Q: A tyrosine stands out among the helices that form this site on a bacterial four helix bundle protein, and an 80-residue minibinder lies against it.

The target sequence is MFDFEKFEVYKKAKLFFNDITTFLEESKRLNNRISDQLYRAALSIPLNIAEGAGRYSKPDKRNFYTIARGSVFECTAIIDILHDKDMLSQNQKEEYYNKLEELSKMLSGLINSLR

The starting binder is SREERIKRNAGELVDVLRENPGSPPRAFVDLVDQLYEDGKLSYKEMIRIHKLYINNPPDPDDEESLEEFEEKIEDALRAS

Computed backbone of the complex, before any changes:
């Protein structure tokens, strides 16, 4: 696996995090607890990718990428809850799910490459 | 003074990057979070600094890059 693939997933994770912060800034009706939970889950994705990229051992790298993928799943769950509460549209949910699915697939590929 | 605290907080944040050149992201984010929990940063300031680092991380091996980043942190802390 090439290091630039890690950069690509990191770049996409940063874009998703920025999209989420924009959404949260525009969503005046969200309570602070839900907003903070989504914010921190979204931030955790690029941070754990960066941590894994800086590690030397395959088990360490795999652990951090696994944590990043867990944060992708947490963002997915929170987006679903927000949609159920009518805090985002069906189109917004689908756009976020597409980005989160892509991140999940890329992270799964990285994790599998480190077995 | 406020300006002295801004310079102190920005310096501490960049020092974490100097002290952890191999793997700085967690240590930096942890210190930002601690400053927020200690009441030294507002929630809005914490978000600004997180976004600064995520989007434009300095090169930890380049002192000019670190000094430039320190100035960006100071500017973020001066903003209302």
């Amino acid at each position: 696996m090439f290091d630039f693939e890690k950069f690509e997933v990191y770049k996409k994770a940063k874009l998703f995090f920025n999209d989420i912060t924009t959404f949260l800034e525009e969503s005046k009706r969200l309570n602070n607890r839900i907003s903070d939970q989504l914010y921190r889950a979204a931030l955790s994705i690029p941070l754990n990718i960066a941590e894994g990229a800086g590690r030397y051992s395959k088990p360490d790298k795999r652990n951090f990428y696994t944590i990043a993928r867990g944060s992708v799943f947490e963002c997915t769950a929170i987006i679903d809850i927000l949609h159920d509460k009518d805090m985002l549209s069906q189109n917004q949910k689908e756009e976020y799910y597409n980005k989160l699915e892509e991140l999940s697939k890329m992270l799964s590929g990285l994790i599998n490459s480190l077995r | 003074s406020r300006e002295e605290r801004i310079k102190r907080n920005a310096g501490e944040l960049v020092d974490v990057l100097r002290e952890n050149p191999g793997s700085p992201p967690r240590a930096f984010v942890d210190l930002v979070d601690q400053l927020y929990e200690d009441g030294k940063l507002s929630y809005k300031e914490m978000i600004r600094i997180h976004k600064l680092y995520i989007n434009n991380p300095p090169d930890p091996d380049d002192e000019e890059s670190l000094e430039e980043f320190e100035e960006k942190i100071e500017d973020a802390l001066r903003a209302s």

How do the two meet?

A: The binder's second and third helices do most of the touching. The third covers that tyrosine, the target's Y39, along with F17 and L43, while the second reaches the target's L47 and R40. Every structure and outcome here comes from a prediction model, and none is measured in an assay.

Q: The first variant makes the binder mutations D33→E, M46→F and I54→L. What happens?

A: D33 forms a salt bridge with the target's R40, M46 grazes that arginine, and I54 rests against the target's K14, F17 and L43. Predicted binding is much weaker, with no reliable pose. Even conservative swaps may upset a close fit, but none can be singled out.

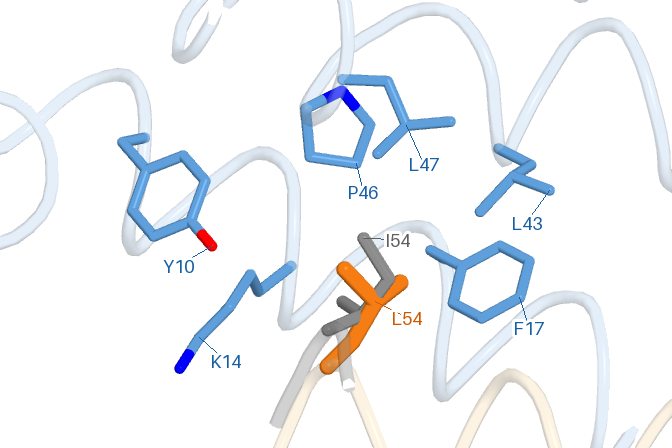
I54→L near the target's K14, F17 and L43, with the old side chain gray, the new one orange and target residues blue. Each close-up shows one of several predicted models, with close polar atoms joined by dashes; a bond that most other predictions lack is treated as absent in the text.

Q: What about S23→K, R26→K and I47→F?

A: Loop residue S23 hydrogen bonds to the target's E51, R26 lies against its L47, and I47 against its Y39. The predicted effect is strongly negative. The binder has no convincing placement, so contacts cannot say which mutation is responsible.

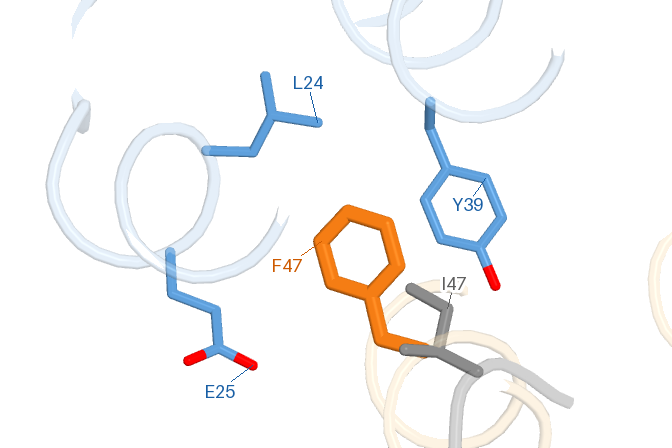
I47→F beside the target's L24, E25 and Y39.

Q: And P25→K alone?

A: P25, in the second helix, only brushes the target's L47 and A50. Predicted binding is weaker, and the pose becomes uncertain. Proline's rigidity may help shape the start of this helix, which a flexible, charged lysine would not do.

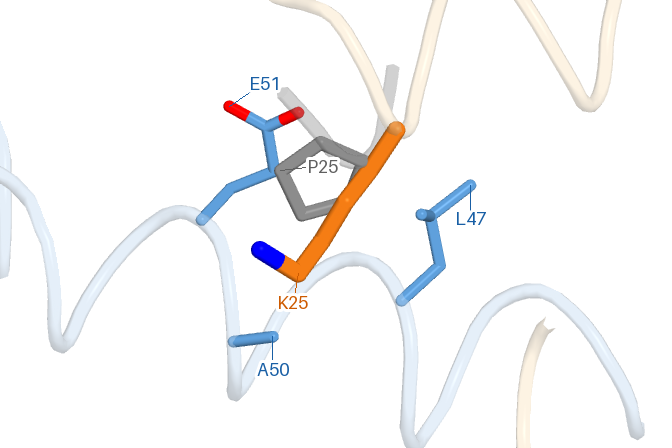
P25→K near the target's L47, A50 and E51.

Q: How does I54→F fare?

A: The isoleucine sits among the target's K14, F17 and L43. With phenylalanine, predicted binding is far weaker and no dependable pose emerges. The ring is hydrophobic too, so the likely trouble is its size or shape.

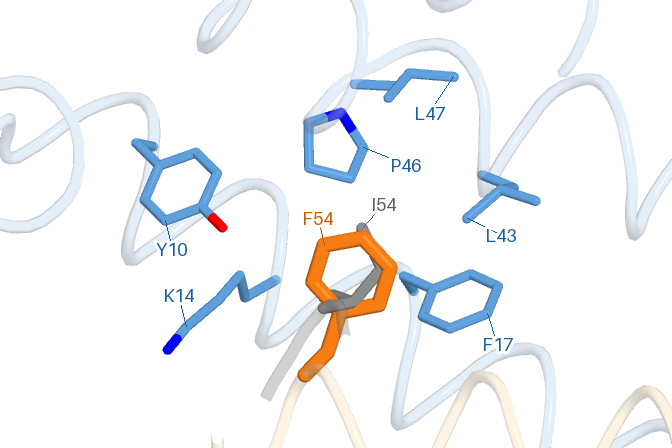
I54→F among the target's K14, F17, L43 and P46.

Q: What comes of R26→Y, M46→Q and I54→D?

A: These positions meet the target's L47, the edge of R40, and the F17 patch, respectively. There is a large negative predicted effect, without a settled pose. Burying aspartate against nonpolar residues is plausibly costly, though the other mutations may contribute.

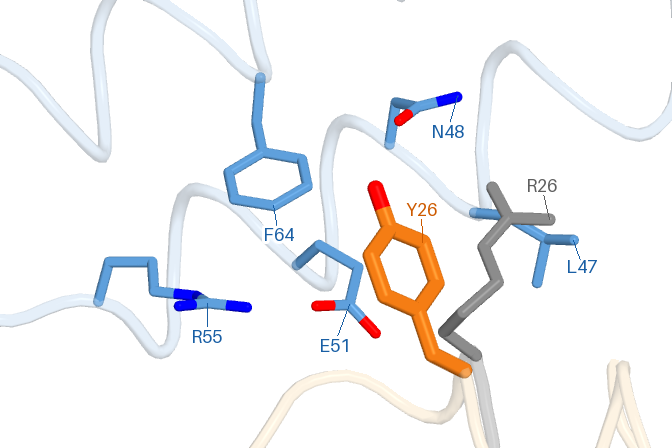
R26→Y, laid onto the earlier design's pose, near the target's L47, N48 and E51.

Q: Suppose the mutations are R26→H, I47→Y and I54→Y?

A: The original side chains lean on the target's L47, Y39 and F17 patch. Predicted binding again comes out much weaker, and the placement is unreliable. Tyrosine at 54 may crowd the patch as phenylalanine seems to, but it is not tested alone.

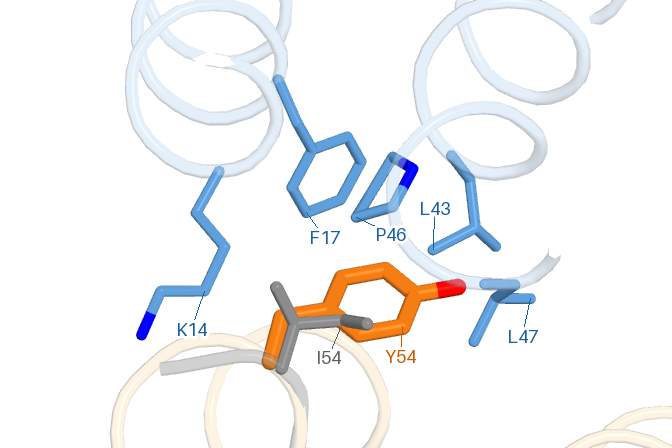
I54→Y, laid onto the earlier design's pose, near the target's K14, F17 and L43.

Q: What does I47→E do?

A: I47, in the third helix, contacts the target's Y39. The predicted effect is positive, and this variant becomes the parent sequence. Glutamate keeps that contact, and the backbone of I54 gains a hydrogen bond to the target's Y10. Yet the new side chain also sits near the target's like-charged E25, so its own contacts do not explain the gain.

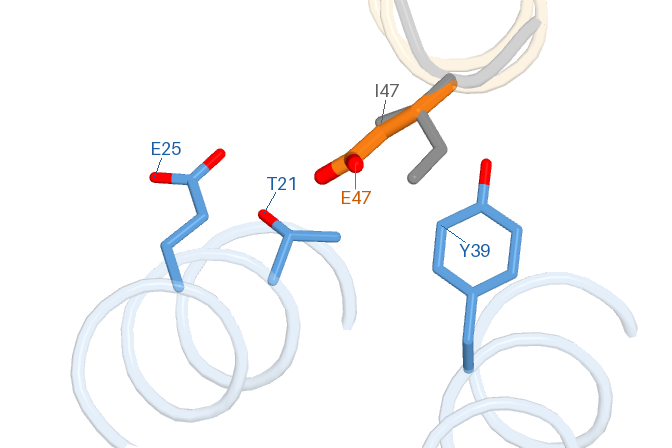
I47→E beside the target's T21, E25 and Y39.

Q: From that parent sequence, what about H50→Q?

A: H50 hydrogen bonds to the target's Y39 and presses against both Y39 and L43. Predicted binding is stronger, so the mutation is carried forward. Glutamine keeps the hydrogen bond without the packing. Elsewhere, the binder's P24 settles against the target's E51, while the hydrogen bonds from S23 and the I54 backbone disappear. A flexible amide may reach the tyrosine more comfortably than a ring does.

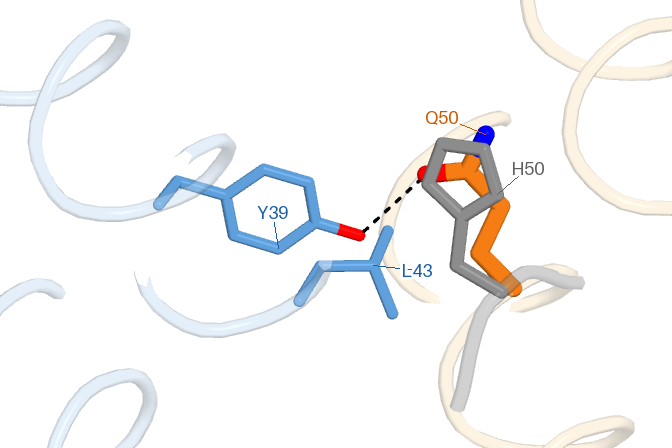
H50→Q next to the target's Y39 and L43.

Q: How do R26→H, E47→F and P57→N turn out?

A: R26 contacts the target's L47, E47 contacts its Y39, and loop residue P57 has no steady partner. The predicted effect is sharply negative, leaving no trustworthy pose. Every variant with a ring at 26 or 47 fares badly, though always with other mutations present.

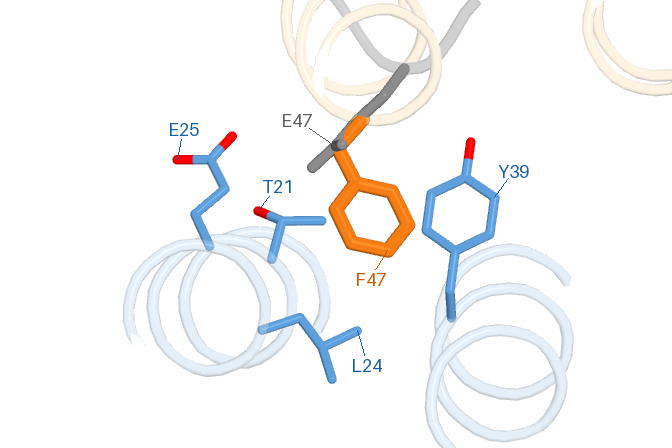
E47→F near the target's T21, L24, E25 and Y39.

Q: And E47→M by itself?

A: E47 lies on the target's Y39, close to E25. Methionine gives much weaker predicted binding, and the binder is not placed with any certainty. Removing a like-charge pair might be expected to help, and the contacts offer no explanation.

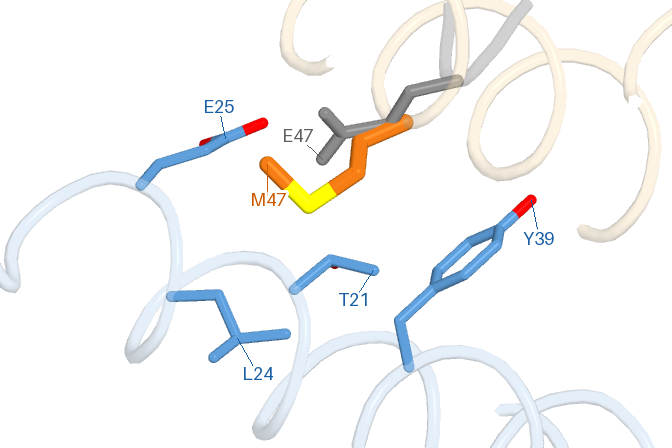
E47→M near the target's T21, L24, E25 and Y39.

Q: What about V16→A, E47→M and K72→L together?

A: V16 in the first helix and K72 in the fourth have no steady target contact, while E47 rests on Y39. This time predicted binding is stronger, and all three enter the parent sequence. M47 lies against the target's Y39 without the charge conflict, and A16 and L72 stay off the interface. Since methionine alone does poorly, one or both companions evidently matter, perhaps by adjusting how the binder's own helices pack.

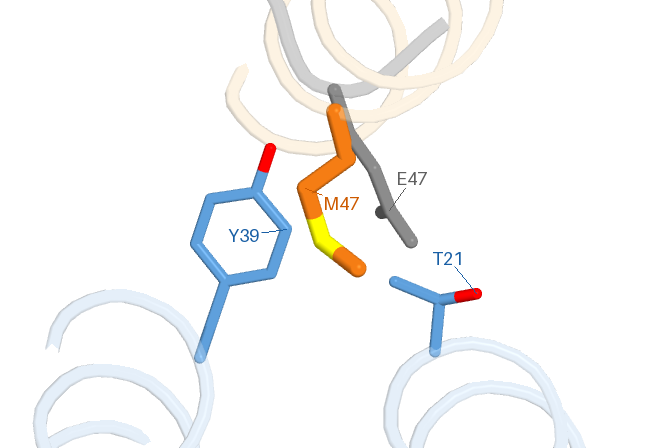
E47→M beside the target's T21 and Y39.

Q: What follows from D61→Y?

A: D61 is a loop residue with no lasting target contact. The predicted effect is neutral, and the parent sequence stays. Tyrosine finds no partner either, which probably explains the indifference.

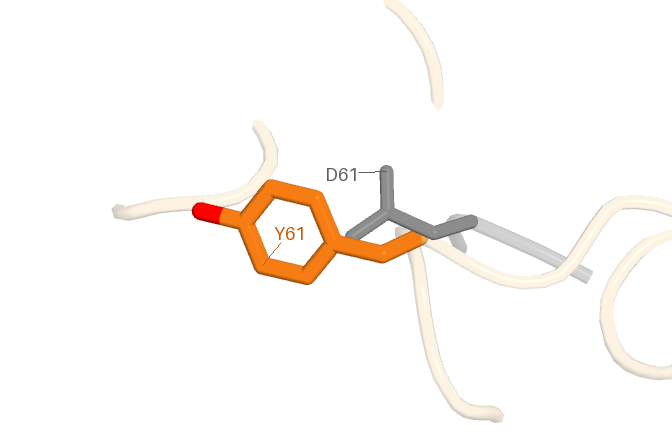
D61→Y, with no target residue close enough to be drawn.

Q: And G22→D, E71→K and A76→V?

A: G22 is in a loop and the others are in the fourth helix, all clear of the target. Predicted binding is about the same, so none is kept. The replacements also make no steady contact, and even the charge reversal seems tolerated there.

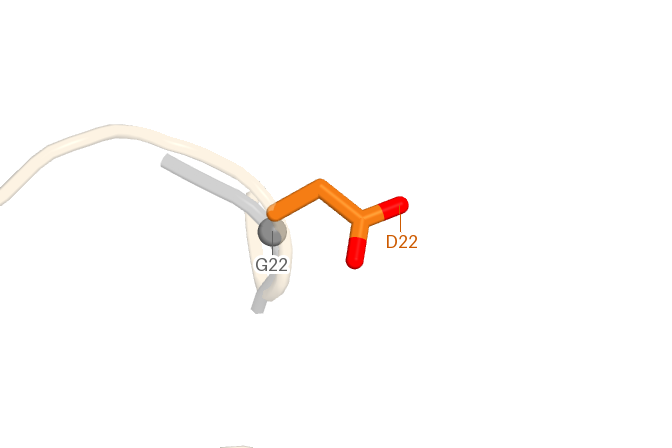
G22→D, with no target residue near enough to show.

Q: What does R2→K change?

A: R2, in the first helix, has no regular contact with the target. Predicted binding is essentially unchanged, and arginine stays. Lysine preserves the charge and likewise remains off the interface.

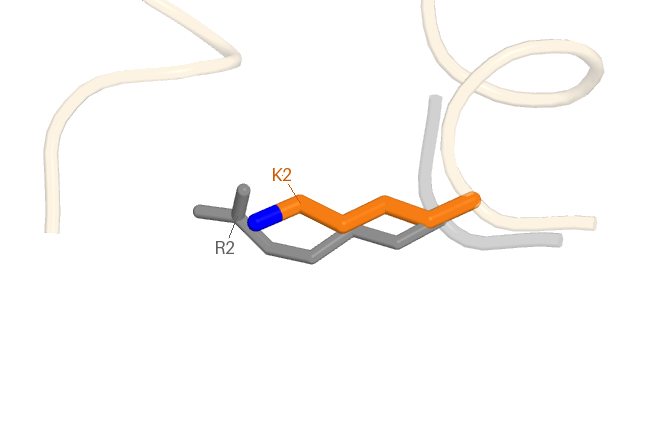
R2→K, with no target residue within drawing range.

Q: How about G22→D, E70→Q and A76→V?

A: None of the three holds a target contact in the parent sequence. The predicted effect is negligible, and the variant is set aside. D22 now skims the target's F2 and the binder's P25 meets its F4, but these peripheral contacts apparently add little.

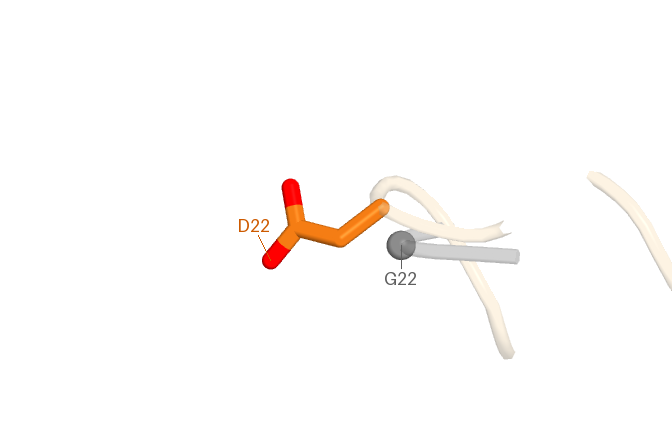
G22→D, shown without target residues because none is close enough.

Q: What happens with P25→V, R26→K and N55→D?

A: P25 now rests on the target's A50, R26 lies along its L47, and N55 hydrogen bonds to its N18. Predicted binding is far weaker, with no credible pose. Losing proline echoes P25→K, and aspartate cannot donate a hydrogen bond as asparagine can, but the causes cannot be separated.

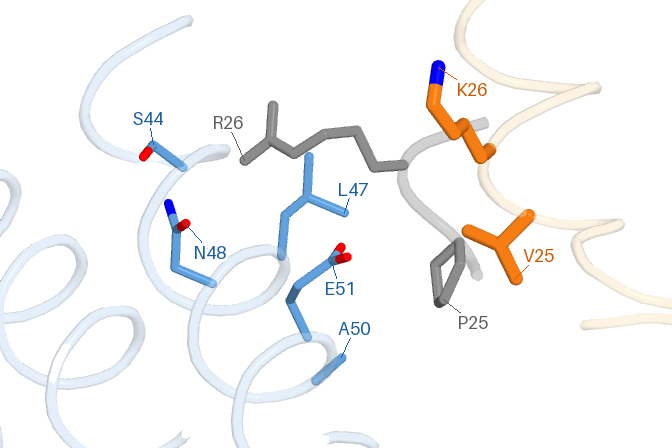
P25→V and R26→K, laid onto the earlier design's pose, near the target's L47, A50 and E51.

Q: And P57→I?

A: P57 sits in a loop without a steady target contact. Predicted binding holds roughly level, so proline remains. Isoleucine reaches the target's F2 and F4, and P25 also meets F4, but I54 loses its contact with the target's F17. Gains at the edge may be offset by that loss.

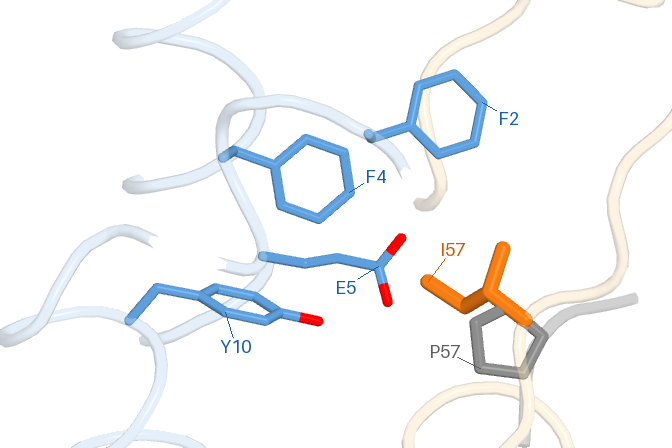
I57 after P57→I, near the target's F2, F4, E5 and Y10.

Q: Which design is best overall?

A: It is the parent sequence carrying V16→A, I47→M, H50→Q and K72→L. Its predicted binding is much stronger than that of the start, and its interface is modelled with confidence.

Its sequence is SREERIKRNAGELVDALRENPGSPPRAFVDLVDQLYEDGKLSYKEMMRIQKLYINNPPDPDDEESLEEFEELIEDALRAS

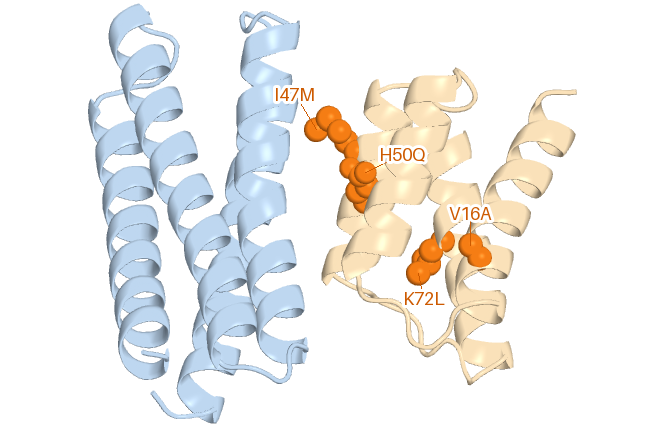
The final complex, with the target pale blue, the binder pale orange and side chains that differ from the start as orange spheres.

Q: What does this target want from a binder?

A: The predictions favor a compact, branched hydrophobic residue, I54, against the target's K14, F17 and L43. At the target's Y39, they favor glutamine at binder position 50 for a hydrogen bond and a flexible side chain at 47 for packing. Glutamate serves there, as does methionine, though only in the variant that also has A16 and L72.

The second helix supplies P25 against the target's A50, R26 and V29 against its L47, and an acidic D33 for its R40. Hydrogen bonds complete the modelled interface, from the binder's Y43, K51 and N55 to the target's D36, T21 and N18, respectively, although these are not tested individually.

The predictions argue most directly against phenylalanine at 54 and lysine at 25. Other replacements at 54, replacing R26, and aromatic rings at 47 also look unfavorable, but only on the evidence of combined mutations. Extra contacts with the target's F2 and F4 bring no predicted gain.